The target was the tRNA-binding domain of methionine--tRNA ligase from Bdellovibrio bacteriovorus. Its binding site comprised a strand available for backbone pairing, neighbouring hydrophobic side chains, and loops bearing basic residues.

Target sequence: DFDKVDLRIGQVIEAEEIKEADKLLRLKIDIGEGQIRQIISGIKAAYKPEQLVGRKVLVCVNLKPRKMKFGMSEGMVLAAGTGGSDLFVLSADDGAQVGQRVK

Starting minibinder, 85 residues: MKLDLRKGISVRDIIDAVQAALDYLDAHPELVLLDVFLFVEDGEPYAYPEFYRDADDVVVQVRMKFGRGPDGRLVLLSQKEEERR

Predicted starting complex, target first:
């Protein structure tokens, strides 16, 4: 329908721990066409920032931004698993085009 | 249990599961959607959307179990909320 999920390939260009939050990382993700999204993600138990930078990941980009005390979150990253350290971020090969819609 | 997403769910299934998480988000304006975690157990797809509640610094995980409707699309059968600090 008109609220259909919009999944795209994004490339993580920055990642950092949110020191005051045990579970959260702050990511900057290029979703194509010069658009950089800040995304707050709860994958800190499974990933250190250096494992994420440069990685092409599956991102939902059509969320209404919501403000957290750590900043705006403008999308979300998808992962396989059940949470905590049992997570595998859904990723694309190096040849995948940043901004390409997944349908 | 099978862990191969390609054999257990399709891209359409992933989209349907994420839509269910967005529907939950729309009904709960106090939450921020962090991630959606996906897995298949005994051939059945599940989603674990994870939300943050800013007011008390709580992570809320919603365990969503799906079945399939007559058109093959995922249908949310049940959900269970859990809180993590």

In the starting design, the binder's first strand paired through V36 and L38 with target A79 and G81, while its first helix lay against target V5, L63 and M76. All structures and effects on binding described here were computed, and none was measured in a laboratory.

## Variant 1: I15A and L33V

Introduced into the starting design, I15A and L33V produced no net change in predicted binding. In the binder's helix, A15 scarcely reached target V5, against which isoleucine had packed. In the first strand, V33 kept target M76 but lost L63. Trimming both side chains appeared tolerable, but neither substitution was retained.

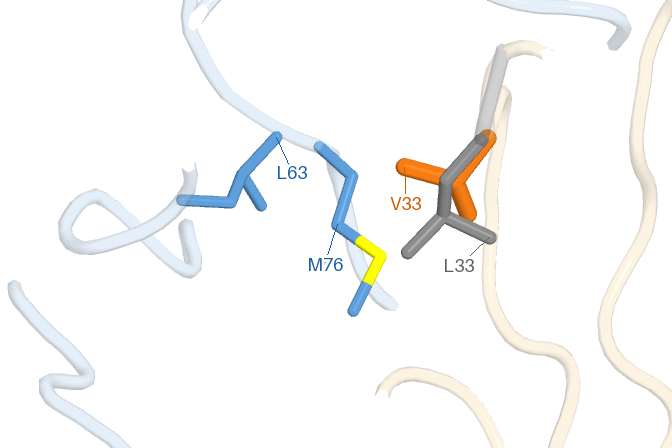
L33V beside target L63 and M76, with the old side chain gray, the new one orange and target residues blue. Here and below, any dashes link polar atoms that lie close in one sampled model; the text counts only contacts that most of the models share.

## Variant 2: L25R and Q61D

Here L25R and Q61D were examined. Predicted binding was diminished by them. Helix residue L25 had packed against target R66, whereas arginine only grazed target L63 and K64. In the third strand, D61 lost a marginal contact with target T82 and G83. A positive charge may have suited the basic loop poorly, and the starting design remained the best.

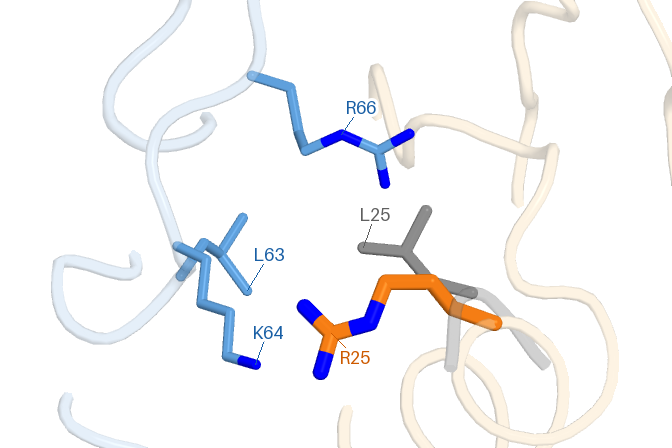
L25R with target L63, K64 and R66.

## Variant 3: F39S and E50L

Modelled engagement of the target by the F39S and E50L variant intensified greatly. In the first strand, F39 had rested on target T82, while serine only brushed G81 and T82. In the second strand, L50 packed against target G42, which glutamate had hardly reached, and binder I14 gained contact with target L7. Relief of crowding or removal of a charge could explain the gain, but their effects were not separated. Both substitutions were carried forward.

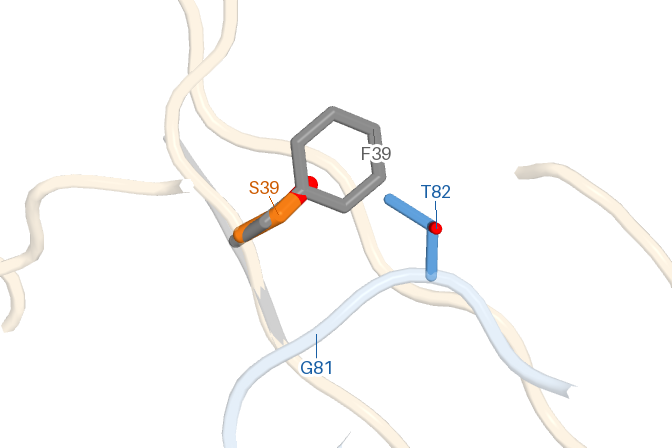
F39S with target G81 and T82.

## Variant 4: L22Y and L33Y

Predicted affinity after L22Y and L33Y stood below that of the best design so far. Helix position 22 still met target L63. Binder Y33 spread beyond target M76 to L63, R66, S73 and G75, and hydrogen-bonded to the backbone of target K64 and S73. However, binder I14 and V18 lost target L7 and M76, respectively, suggesting that the larger rings displaced the helix.

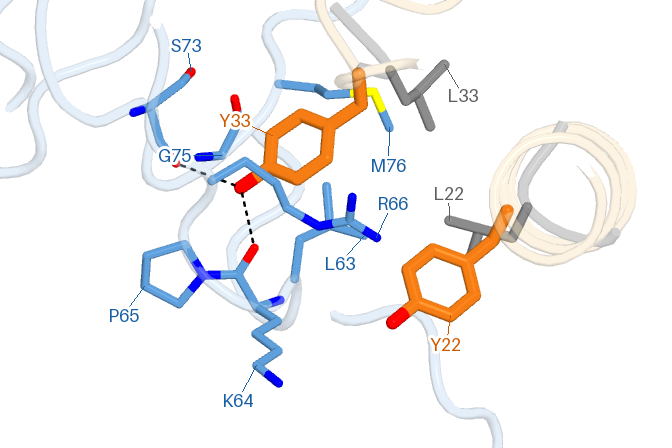
L33Y and L22Y with target L63, K64, R66, S73 and M76.

## Variant 5: I14W and D57W

Introduced into the best design so far, I14W and D57W produced a loss in predicted binding. Helix position 14 exchanged target L7 for L78, A79 and L90, and binder V11 lost target V102. In the third strand, W57 lay against target K69 but could not replace the aspartate's salt bridge to it. Either change could have been responsible.

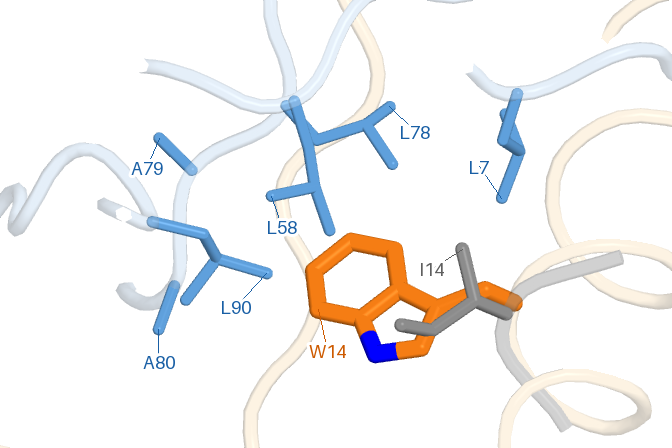
I14W with target L7, L78, A79 and L90.

## Variant 6: R6P and D35N

R6P and D35N were examined next. Computed binding was greatly enhanced by them. In the binder's N-terminal loop, R6 had lacked a stable partner, whereas proline packed against target A80. In the first strand, N35 kept the hydrogen bonds to target S41 and G42 and added one to the backbone of target V77; an amide can donate hydrogen bonds, which a carboxylate cannot.

Binder M1 also gained target A96 and Q100, and binder K2 paired with the backbone of target D93. Proline may have steadied this loop, although neither substitution was tested alone. Both were carried forward.

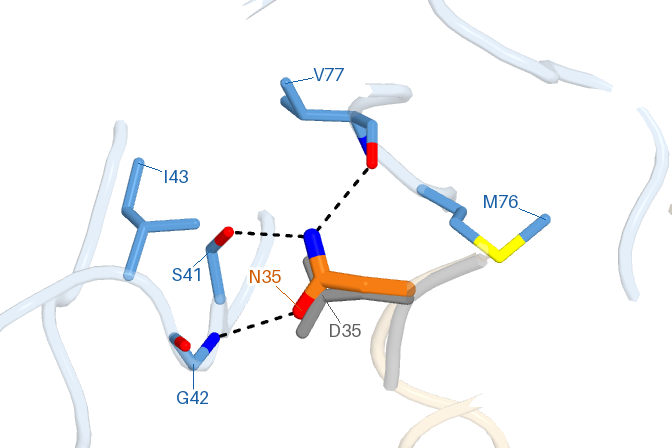
D35N with target S41, G42 and V77.

## Variant 7: V18M and L34Y

Predicted engagement by the V18M and L34Y variant waned sharply. Helix position 18 added target C60 and L78 to V5 and M76, and first-strand position 34 added target L24 to I40 and M68. Yet backbone hydrogen bonds from binder L31 to target R66 and from binder V36 to target A79 disappeared. The added bulk plausibly pushed the strand out of alignment.

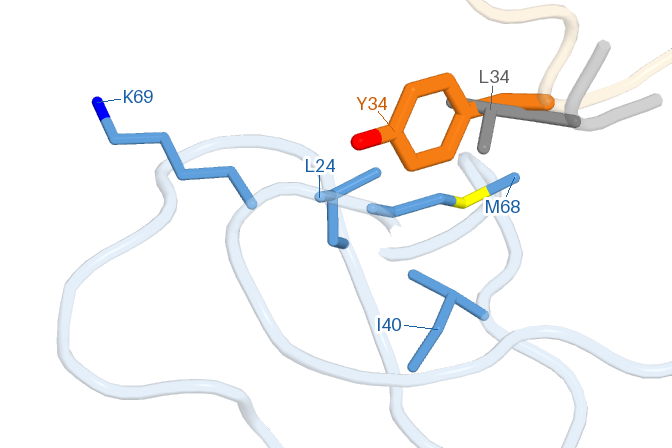
L34Y with target L24, I40 and M68.

## Variant 8: L3Y and L38Y

Computed affinity after L3Y and L38Y fell below that of the best design so far. Binder Y38 preserved the strand pairing, and loop residue Y3 reached target V102 as well as L58 and A92. Binder M1, however, lost target I9, A92 and A96, perhaps because the nearby ring crowded it out.

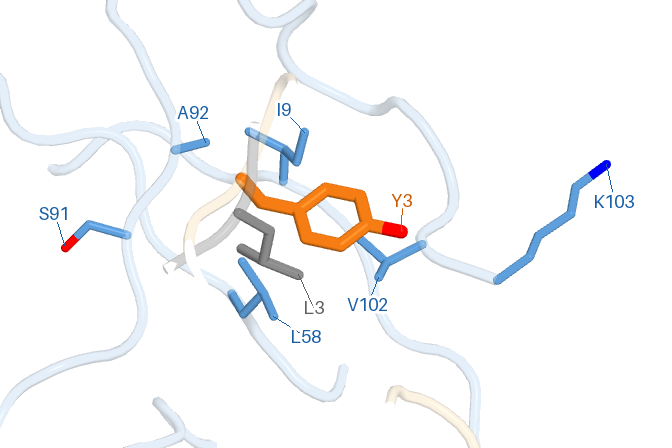
L3Y with target I9, L58, A92 and V102.

## Variant 9: M1F and R84A

Placed in the best design so far, M1F and R84A produced no net change in modelled binding. Binder F1 covered the same target patch as methionine, plus G95. Near the binder's C terminus, A84 touched target K23, where arginine had made no lasting contact. The extra contacts brought no evident benefit, and the pair was not kept.

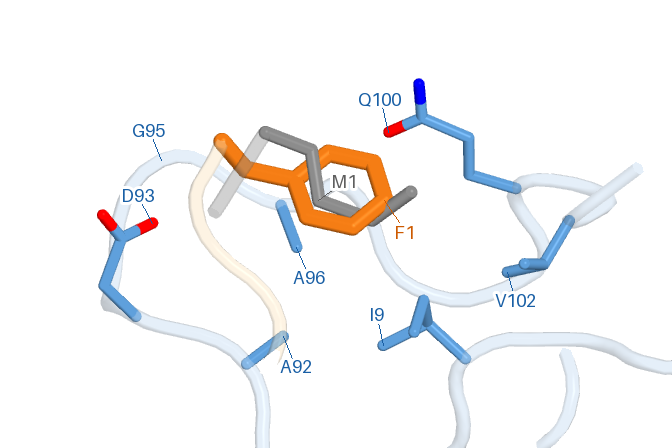
M1F with target I9, A92, G95, A96 and Q100.

## Variant 10: K2I and I15M

Here K2I and I15M were examined. Predicted binding was essentially unaffected. Binder position 2 still held target D93 through backbone hydrogen bonds, which probably explained its tolerance. Helix residue M15 kept target V5 and L7 and added K103. Neither substitution was retained.

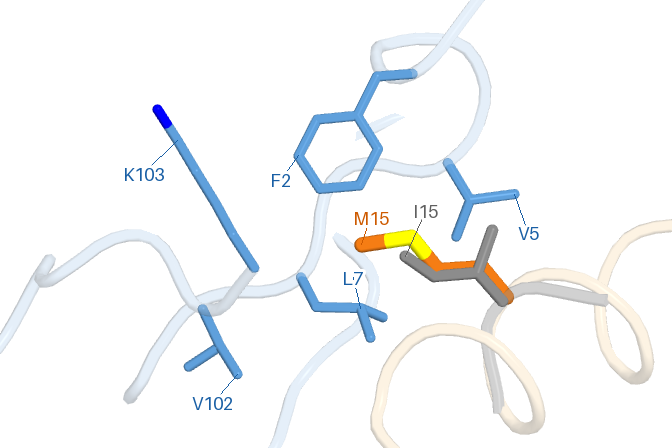
I15M with target V5, L7 and K103.

## Variant 11: S39V and R84L

Engagement by the S39V and R84L variant waned in the prediction. Binder V39 pressed against target G81, which serine had only skimmed, while the previously free position 84 just reached target K23. Together with variant 3, this suggested that a small polar residue suited position 39 better than a hydrophobic one.

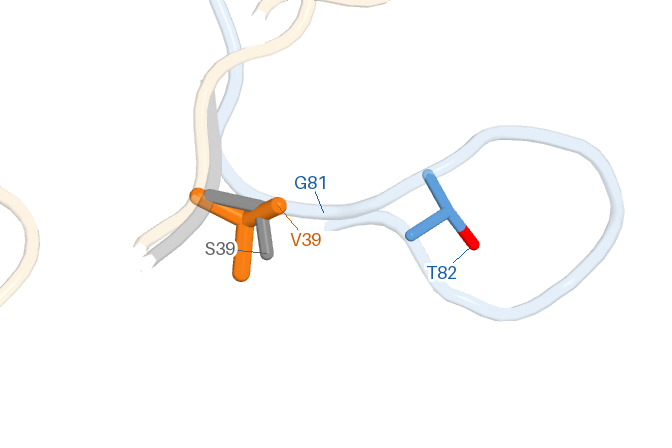
S39V with target G81 and T82.

## Variant 12: L22Q and R85L

Expected affinity after L22Q and R85L stood level with that of the best design so far, which was kept. Helix residue Q22 packed against target L63 as leucine had, presumably through its methylene groups. Binder position 85 remained at the fringe of target K23 with either side chain.

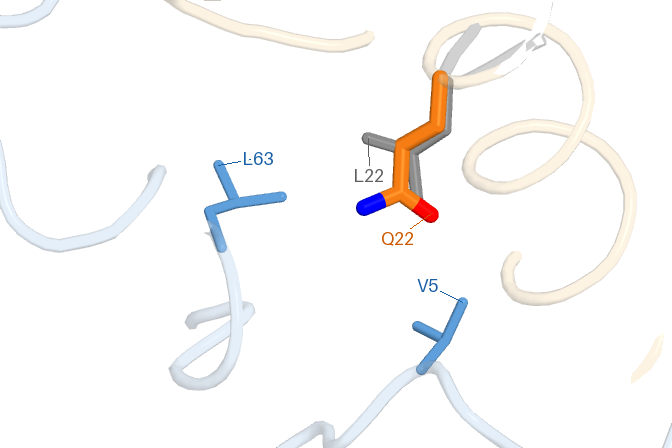
L22Q with target V5 and L63.

## Variant 13: L38V and Y48Q

Introduced together, L38V and Y48Q produced a loss in predicted binding relative to the best design so far. Binder V38 kept the backbone pairing and added contact with target A80. In the second strand, Q48 replaced tyrosine's packing against target T82 with a hydrogen bond to its backbone. That bond may not have compensated for the ring, although valine could also have contributed.

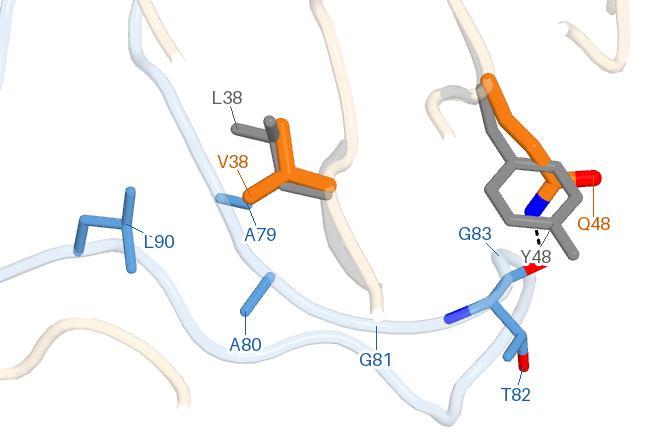
L38V and Y48Q with target A79, A80, G81 and T82.

## Variant 14: L3V and D4K

When L3V and D4K were examined, computed binding was about the same. Binder position 3 moved from target L58 and A92 to I9, and binder M1 lost much of its packing. Binder K4 gave up aspartate's packing against target L90 and S91 but still paired with the S91 backbone, which may have sufficed to hold the loop. The pair was not adopted.

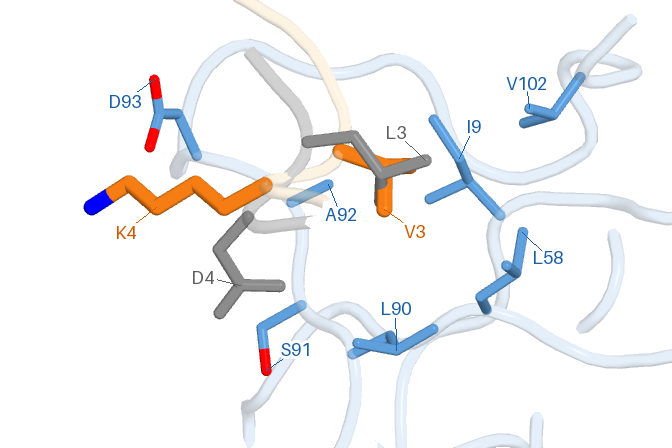
L3V and D4K with target I9, L58, L90, S91 and A92.

## Variant 15: L50S and Y52W

Modelled engagement by the L50S and Y52W variant persisted unchanged, and it was not carried forward. In the second strand, W52 covered target L24, M68 and F70 as tyrosine had, while S50 lost target G42. Leucine's packing there therefore seemed dispensable, unless tryptophan masked its loss.

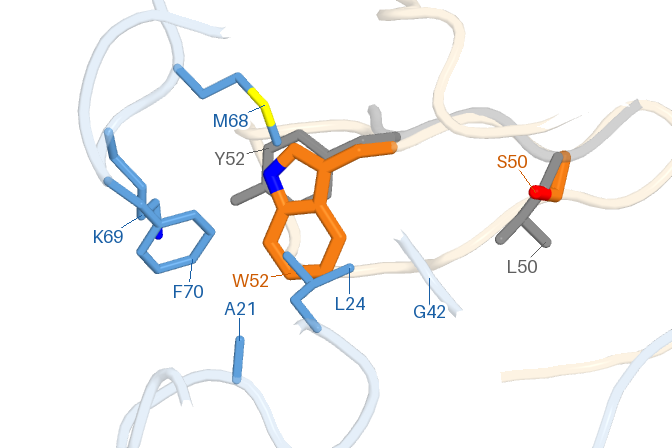
Y52W and L50S with target L24, G42, M68 and F70.

## Variant 16: D4Q and P6L

Predicted affinity after D4Q and P6L stood below that of the best design so far. Binder L6 touched target L90 as well as A80, but Q4 lost all stable contact, including the backbone pairing with target S91. Binder M1 also left target I9, A96 and Q100. The contrast with variant 14 suggested that the pairing, proline's rigidity, or both mattered.

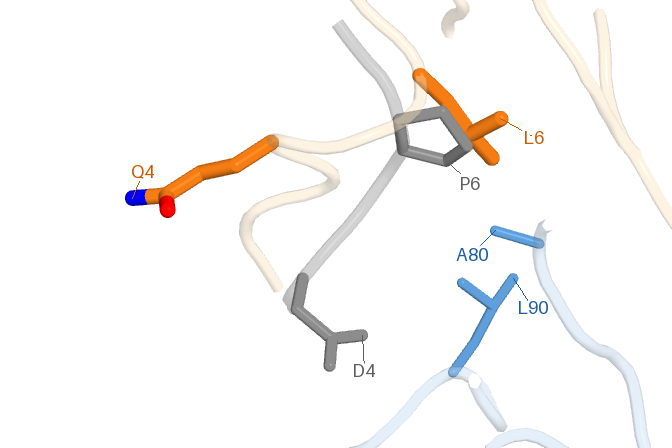
D4Q and P6L with target A80 and L90, the old binder superimposed on the new pose.

## Variant 17: Y48F and L50K

Introduced into the best design so far, Y48F and L50K produced a loss in computed binding. Binder F48 still lay on target T82, and K50 kept target G42 while adding a hydrogen bond to its backbone. These local contacts did not explain the decline, although elsewhere binder L31 lost its hydrogen bond to target R66.

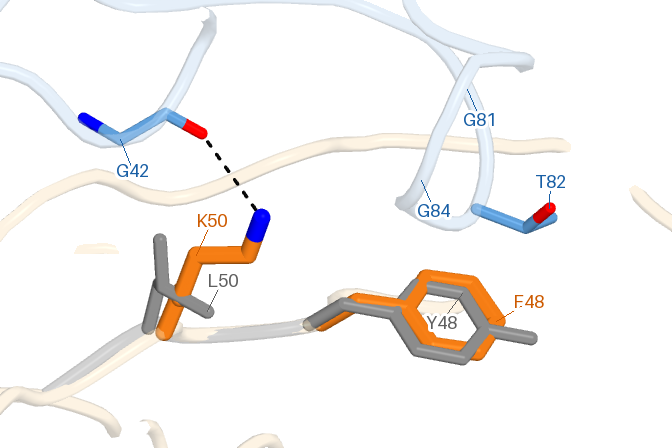
Y48F and L50K with target G42 and T82.

## Variant 18: V32W and F37L

Here V32W and F37L were examined. Predicted binding was little affected. In the first strand, W32 retained valine's contacts with target R66 and M68. Binder L37 kept target A79 and L87 and exchanged G83 for G81 and T82, so an aromatic ring appeared unnecessary there. Neither substitution was kept.

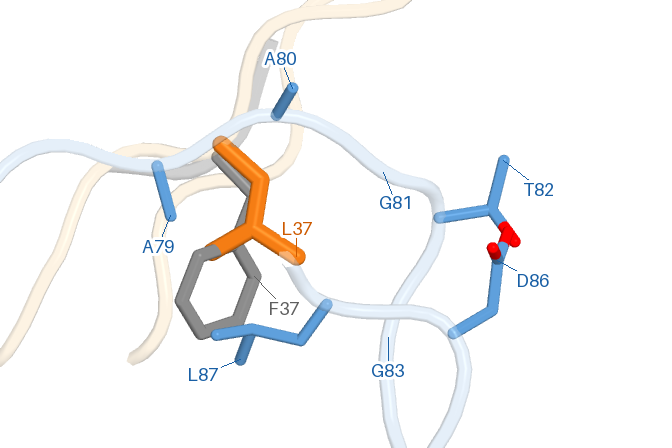
F37L with target A79, G81, T82, G83 and L87.

## The resulting design

The best design overall was variant 6, which carried R6P, D35N, F39S and E50L and was predicted to bind far better than the starting design, with a confidently modelled interface.

Final sequence: MKLDLPKGISVRDIIDAVQAALDYLDAHPELVLLNVFLSVEDGEPYAYPLFYRDADDVVVQVRMKFGRGPDGRLVLLSQKEEERR

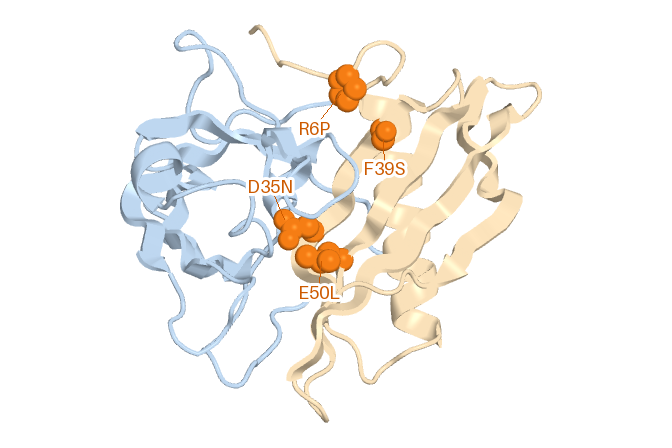
The final complex, with the target pale blue, the binder pale orange and side chains differing from the start as orange spheres.

Because substitutions came in pairs, preferences at single positions remained inferences. The predictions favored a binder anchored by backbone pairing: V36 and L38 against target A79 and G81, and positions 2 and 4 against target D93 and S91. They also favored proline at binder position 6, asparagine at 35 to bond with target S41, G42 and V77, a small polar residue at 39, and an uncharged one at 50.

Around these anchors, they favored moderately sized hydrophobic residues at binder positions 14, 18, 33 and 34, aromatic rings at 48 and 52, and an aspartate at 57 facing target K69. Binder positions 1, 2, 15, 32 and 37 accepted the alternatives tried. The changes to avoid were arginine at 25 and added bulk at 3, 14, 18, 33 or 34, where larger side chains gained local contacts while the modelled interface lost others elsewhere.